Designing a minibinder against a penicillinase repressor

A lone tryptophan, the only one in its chain, sits at one side of a mostly helical site where leucines and methionines are bordered by charged side chains. The site belongs to our target, a penicillinase repressor from the PVC group of bacteria.

The target sequence is: MASLTAGELDVMRILWDRGKLKPAEIQQLYPRPIKNAAVRFQLRVLLEKGHVSRRKVGKAYYYAAVTRRDGALRKMARRMADAFSGGSTAGLIAELIKSEKLTADEIRELKRIAGEKPGNANDTRGENQ

The starting design, a minibinder of 63 residues, is: SLSNLSSKEKRNLLIGFTLWKLRKIILIEAENSGKNYSEEEKEVAKEAKFLGKDAIEYLKRKQ

In silico complex, binder last:
């Protein structure tokens, strides 16, 4: 599968956040200056790759993401696992979380984002037994 | 707080953070140590960085 460029990913994020949009609206939301023609080119590539769809409403085409945000994330995790860990997505994540390749600060950040606090997460078995 | 996220959402957040951080290992090691990553592997790492950051930001907003 061909990789998405940073520009194409910016378009996808806009559509994931906002829903269906016209090219001019995507241009307005783009994180840096971009010509309308460049937005339209990015949308054509995304259409060809099957990541977006479009529908004509009046005189304008509206574009919406077909690829879901979580689907793109899972596909990328699989690609990383294939490229770097022999195909085990769960193994990649577990190994990177516990890997000595990460700095102590990075391990702390991973645990904080996952909802684990530094040291020991509270694992209470209260009334939910 | 993260306690409001489902088990699937927590897994996606961990995946996102892992992918976001992995670009540091791949891209910096390629520049600093002469580690031979292909151009394709470097591009995969850049895409993983973007999707990882996006997933982290989205799930934090959702909670």
């Amino acid at each position: 599968m061909a990789s998405l460029t940073a520009g194409e990913l910016d378009v996808m994020r806009i559509l994931w956040d906002r829903g269906k949009l016209k090219p001019a609206e995507i241009q307005q939301l783009y994180p840096r200056p971009i010509k309308n023609a460049a937005v339209r080119f990015q949308l054509r590539v995304l259409l060809e790759k099957g990541h977006v769809s479009r529908r004509k409403v009046g005189k304008a085409y509206y574009y919406a993401a077909v690829t879901r945000r979580d689907g793109a994330l899972r596909k990328m995790a699989r690609r990383m696992a294939d490229a770097f860990s022999g195909g085990s997505t769960a193994g990649l994540i577990a190994e990177l979380i516990k890997s000595e390749k990460l700095t102590a600060d990075e391990i702390r950040e991973l645990k904080r984002i996952a909802g684990e606090k530094p040291g020991n997460a509270n694992d209470t078995r209260g009334e939910n037994q | 707080s993260l306690s409001n996220l489902s088990s699937k959402e927590k897994r996606n957040l961990l995946i996102g953070f892992t992918l976001w951080k992995l670009r540091k290992i791949i891209l910096i090691e390629a520049e600093n140590s002469g580690k031979n990553y292909s151009e394709e592997e470097k591009e995969v790492a850049k895409e993983a960085k973007f999707l990882g950051k996006d997933a982290i930001e989205y799930l934090k907003r959702k909670q």

Every structure here is a prediction, and every outcome is computed from such models rather than measured.

The binder lays two helices across the target's Leu73, Met76 and Met80, and its second helix forms salt bridges with the target's Arg13, Asp17, Arg69 and Arg79. Each variant is made from the best design so far, called the parent, and compared with it.

The binder's Ala55, in the second helix, rests against the target's Leu73. What does Ala55→Leu do? Computed binding goes down, and the parent stays. The variant cannot be placed reliably on the target, but a plausible reading is that this spot has room for a methyl group and little more.

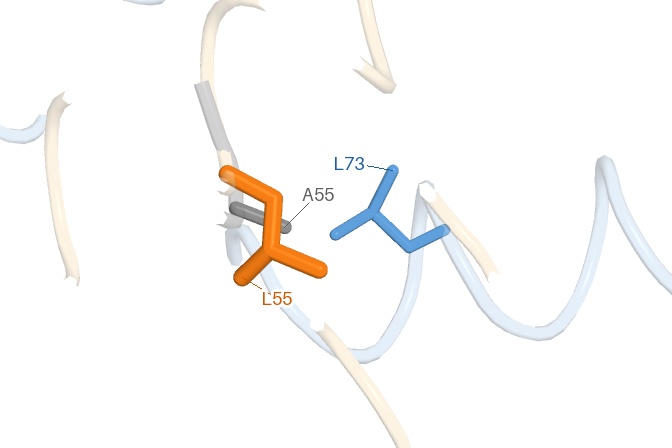
Ala55→Leu beside the target's Leu73, with the old side chain in gray, the new one in orange and target residues in blue. The close-ups each come from a single predicted structure, whose polar contacts are dashed; the description keeps to bonds found in a majority of the models.

What about Phe50→Leu, which replaces a second-helix ring lying against the target's Leu9 and Asp10? It is predicted to be neutral and is not kept. The ring may not be essential, although the variant's position is too uncertain to show what leucine touches.

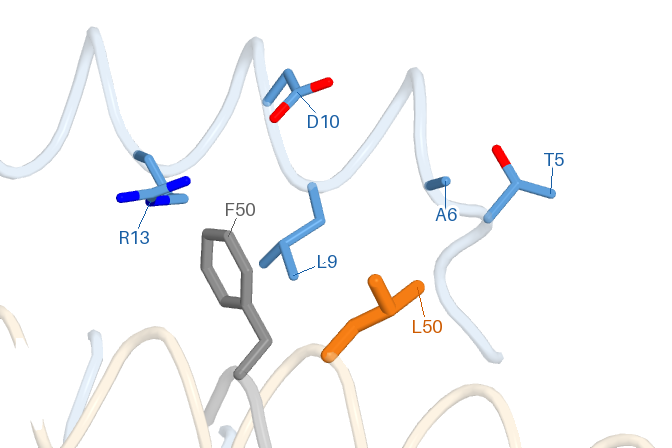
Phe50→Leu with the target's Thr5, Ala6, Leu9, Asp10 and Arg13.

In the binder's first helix, Asn12 touches the target's Leu73 and Ile26 meets its Phe84. How do Asn12→Gln and Ile26→Lys fare together? The pair ranks worse and is dropped, with no dependable model of the complex. Lysine may be a poor partner for the phenyl ring, but either mutation could be responsible.

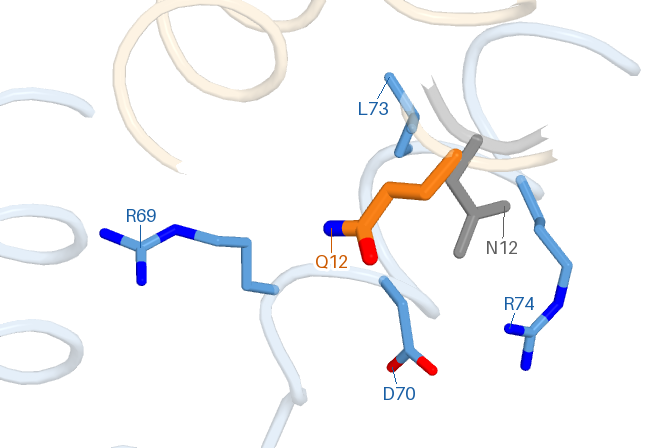
Asn12→Gln, laid onto the parent's pose, near the target's Arg69, Asp70, Leu73 and Arg74.

The binder's Phe17, in the first helix, only grazes the target's Glu106. What comes of adding a hydroxyl with Phe17→Tyr? The modelled interface improves greatly, and this variant becomes the parent. Tyrosine lies against the target's Glu109, Leu110 and Ile113, and the binder's Lys21 gains a salt bridge to Glu106. A ring with a polar tip probably suits this mixture of hydrophobic and acidic side chains.

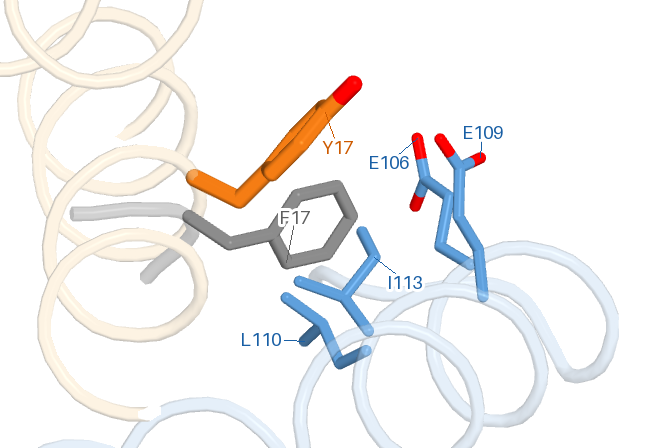
Phe17→Tyr with the target's Glu106, Glu109, Leu110 and Ile113.

How does Ile56→Tyr fare, at a second-helix position with no lasting target contact? It is far inferior by the score and is set aside. No reliable complex emerges, so contacts do not explain the loss.

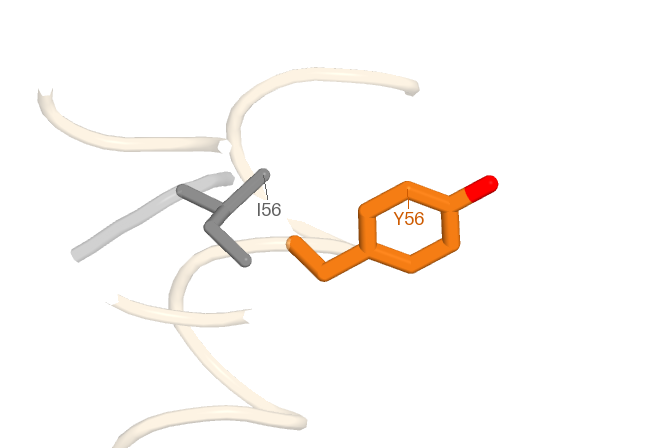
Ile56→Tyr, with no target residue near enough to draw.

The binder's Val44, in the second helix, sits against the target's Met76, Arg79 and Met80. What does one more carbon, through Val44→Ile, bring? The modelled interface deteriorates, so valine stays. Isoleucine keeps Arg79 and Met80 but loses Met76, and the binder shifts, its Leu2, Leu13 and Tyr17 all parting from the target's Ile113. The extra bulk seems to disturb packing well beyond its own position.

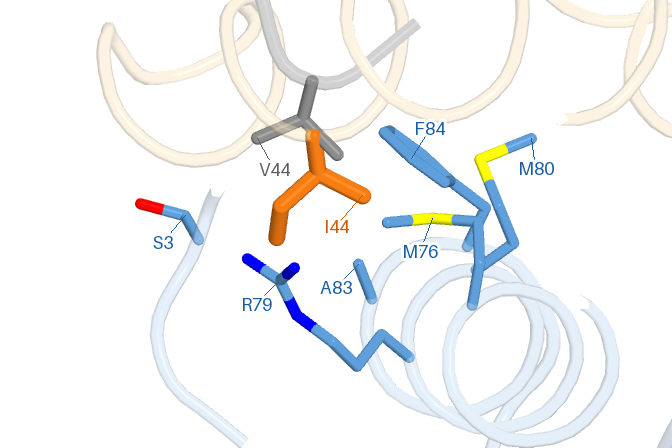
Val44→Ile among the target's Ser3, Met76, Arg79, Met80, Ala83 and Phe84.

Arg11, in the binder's first helix, has no regular partner on the target. What happens when Arg11→Glu reverses its charge? Computed binding goes up, and the mutation is carried forward. Glutamate has no regular partner either, but the neighbouring Asn12 gains a hydrogen bond to the target's Arg74, and the binder's Lys21 reaches the target's Leu96. Less positive charge may be welcome near this arginine-rich stretch of the target.

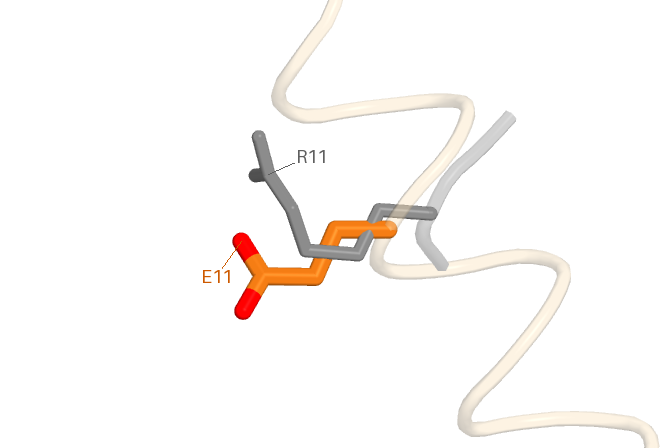
Arg11→Glu, with no target residue within drawing range.

With Glu11 in place, the binder's Ile56 still lacks a lasting target contact. What does Ile56→Tyr do in this parent? It again ranks far worse and is discarded. The binder's placement is uncertain, leaving the cause open.

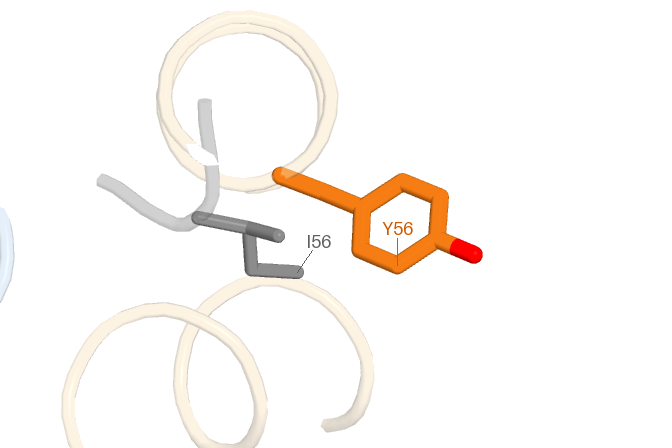
Ile56→Tyr, with no target residue close enough to show.

The binder's Tyr17 now hydrogen-bonds to the target's Glu109 and touches Leu110 and Ile113, while its second-helix Asp54 pairs with the target's Arg13 and Arg69. What follows from Tyr17→Trp with Asp54→Asn? The combination is predicted to be strongly deleterious, and the parent stands. There is no trustworthy pose to inspect. One mutation trades the hydroxyl for a larger ring system and the other removes a charge facing two arginines, so both are suspects.

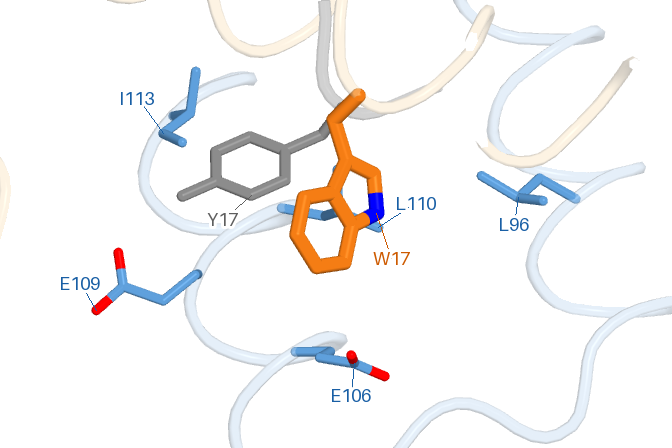
Tyr17→Trp with the target's Leu96, Glu106, Glu109, Leu110 and Ile113.

Gly52, in the binder's second helix, just brushes the target's Leu73. Where does Gly52→Ala rank? It ranks better and becomes the parent. Alanine still makes only glancing contact, while the binder's Leu2 regains the target's Ile113 and its Asp54 meets the target's tryptophan, Trp16. Alanine favors a helix more than glycine does, so the benefit may come from a steadier backbone.

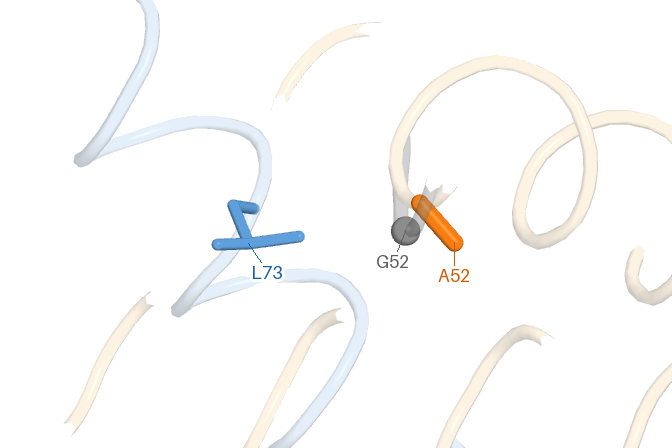
Gly52→Ala beside the target's Leu73.

The binder's first-helix Leu19 nestles among the target's Met76, Ala77 and Met80, and its Ile26 touches the target's Phe84. What is the effect of Leu19→Ile plus Ile26→Ala? Computed binding goes down sharply, and neither is kept. The complex is poorly defined. Branching closer to the backbone may spoil the fit at the methionines, or alanine may fall short of the ring, but this variant cannot separate the two.

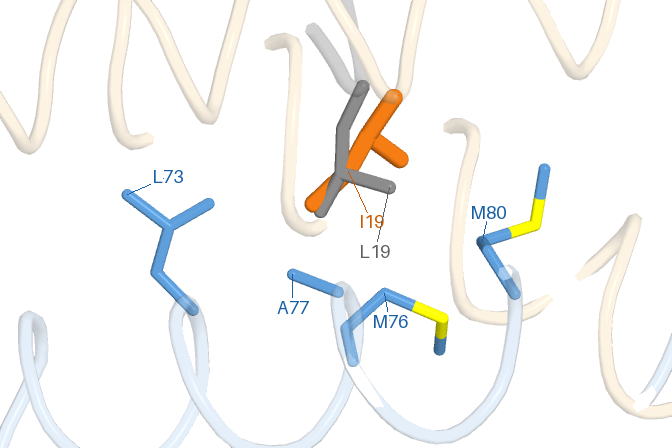
Leu19→Ile with the target's Leu73, Met76, Ala77 and Met80.

On that same binder helix, Asn12 contacts the target's Leu73 and Arg74, and Leu22 lies against its Met80 and Leu92. How are two aromatic replacements, Asn12→Tyr and Leu22→Phe, received? The modelled interface deteriorates badly, leaving the parent unchanged. No clear pose results. Either ring could crowd the interface, and the asparagine's hydrogen bond may be missed.

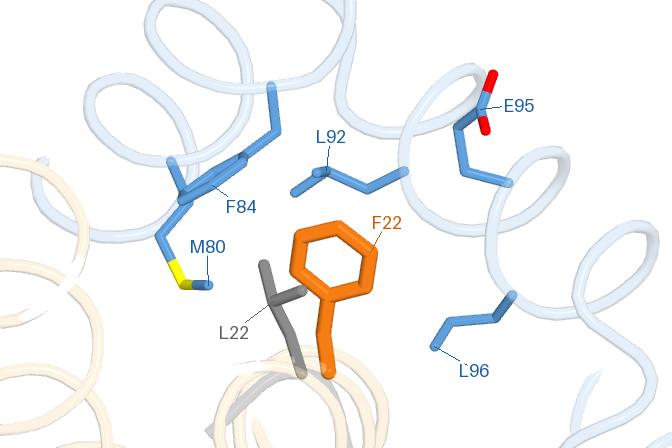
Leu22→Phe with the target's Met80, Phe84, Leu92, Glu95 and Leu96.

Neither Arg23 in the binder's first helix nor Ile56 in its second keeps up a contact with the target. What do Arg23→Gly and Ile56→Tyr do together? The pair is predicted to be beneficial, and both pass into the new parent. Tyr56 hydrogen-bonds to the target's Glu109 and lies against it and Ile113, while Gly23 skims the target's Met80. The binder's Tyr17 also gains a hydrogen bond to the backbone of the target's Glu106. Since Tyr56 alone ranks far worse in earlier parents, its effect appears to depend on context. Gly23, the inherited Ala52 or both may let the helices settle differently, but no variant isolates the cause.

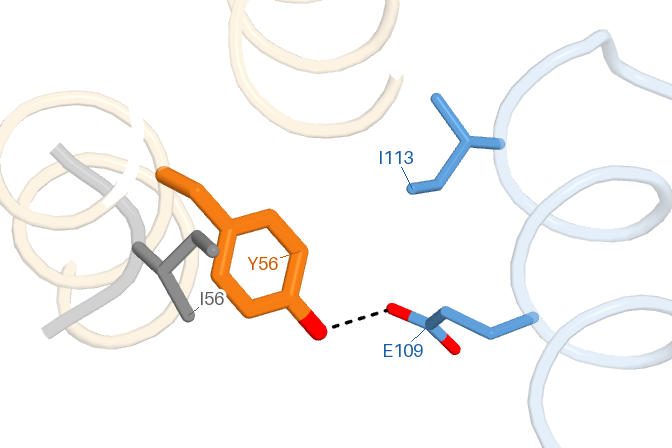
Ile56→Tyr with the target's Glu109 and Ile113.

The binder's first-helix Ile25 leans on the target's Ser99 and Lys101, and its Ala52 lightly meets the target's Leu73. What of Ile25→Gln with Ala52→Val? This variant is far inferior by the score and goes no further. Without a dependable structure, we can only infer that glutamine gives up useful packing, or that valine is too bulky or too poor a helix former where alanine fits.

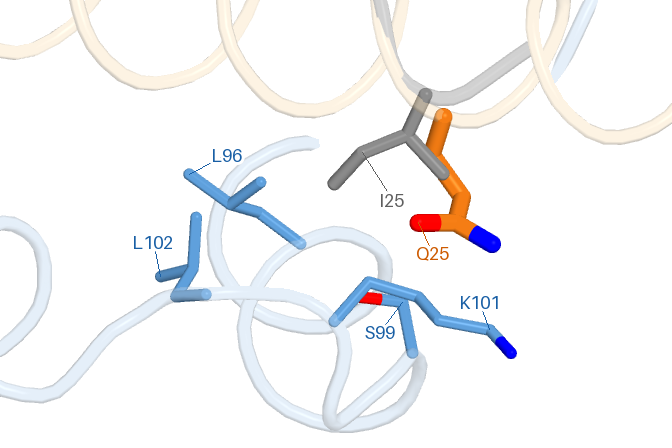
Ile25→Gln, laid onto the parent's pose, with the target's Leu96, Ser99, Lys101 and Leu102.

Near the end of the binder's second helix, Arg61 forms a salt bridge with the target's Asp17 but also lies close to its Arg69. Which way does Arg61→Asn move the design? Computed binding is about unchanged, and arginine is retained. Asparagine makes no lasting contact, while the binder's Asp54 gains a salt bridge to the target's Arg13. Losing an attraction and a repulsion together may roughly cancel out.

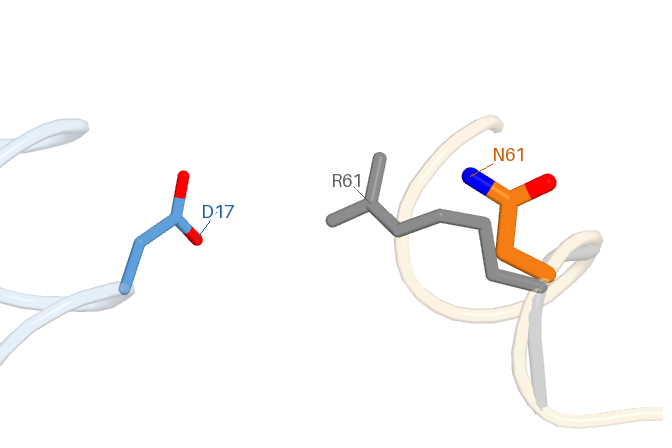
Arg61→Asn near the target's Asp17.

Trp20, in the binder's first helix, has no consistent contact with the target. What does Trp20→Gly change? It ranks far worse, so tryptophan stays. Glycine has no such contact either, but the binder's Ile25, Tyr56 and Lys60 lose their contacts with the target's Ser99, Ile113 and Glu109, respectively. The tryptophan probably supports the binder's own fold, and a second glycine one turn from Gly23 may loosen the helix.

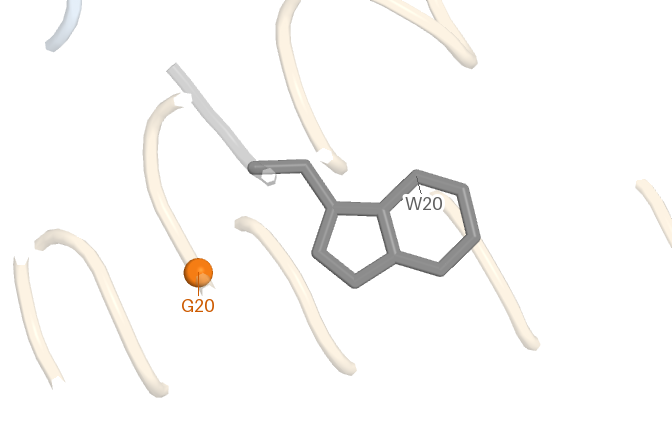
Trp20→Gly, with no target residue near enough to appear.

The binder's Leu19 still sits among the target's Met76, Ala77 and Met80, and its Asp54 touches the target's Arg13 and pairs with Arg69. How do Leu19→Lys and Asp54→Glu turn out? They are predicted to be severely deleterious and are not adopted. The binder finds no reliable placement. Burying a charge among methionines is a likely cost, though the longer acidic side chain may also contribute.

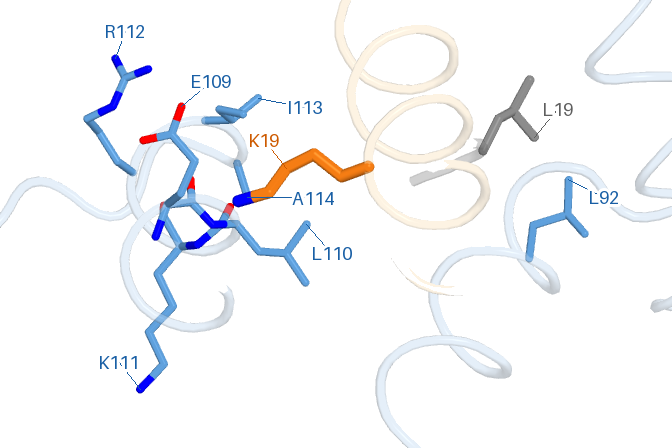
Leu19→Lys, laid onto the parent's pose, with target residues including Leu92, Glu109, Leu110 and Ile113.

The best design overall carries Arg11→Glu, Phe17→Tyr, Arg23→Gly, Gly52→Ala and Ile56→Tyr. It ranks far better than the start, and its interface is predicted with confidence.

Its sequence is: SLSNLSSKEKENLLIGYTLWKLGKIILIEAENSGKNYSEEEKEVAKEAKFLAKDAYEYLKRKQ

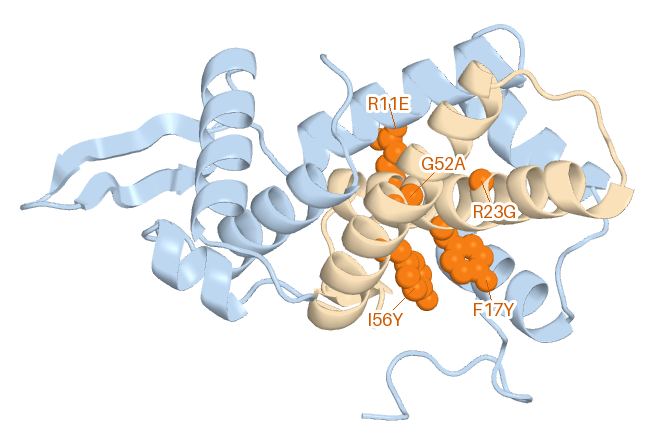
The whole final complex, with the target in pale blue, the binder in pale orange and the side chains that differ from the start as orange spheres.

What, then, does this target want? The predictions favor a closely fitted hydrophobic centre, with the binder's Leu19, Leu22, Val44, Ala48 and Leu51 covering the target's Met76 and Met80, and its Ile26 meeting the target's Phe84. Facing the target's Leu73, they favor alanine at binder positions 52 and 55. Along the target helix bearing Glu106, Glu109 and Ile113, they favor tyrosines that both pack and hydrogen-bond, at binder position 17 and, in the company of Gly23 and Ala52, at position 56.

Around the rim, the favored design matches charges: the binder's Glu47 and Asp54 face target arginines, its Lys21, Lys24 and Lys60 face target glutamates, and glutamate is preferred to arginine at position 11. The predictions argue against extra bulk at binder positions 44 and 55 and, less directly, against charged or polar replacements at hydrophobic contacts. They also warn against stripping away a side chain such as the binder's Trp20 merely because it does not touch the target.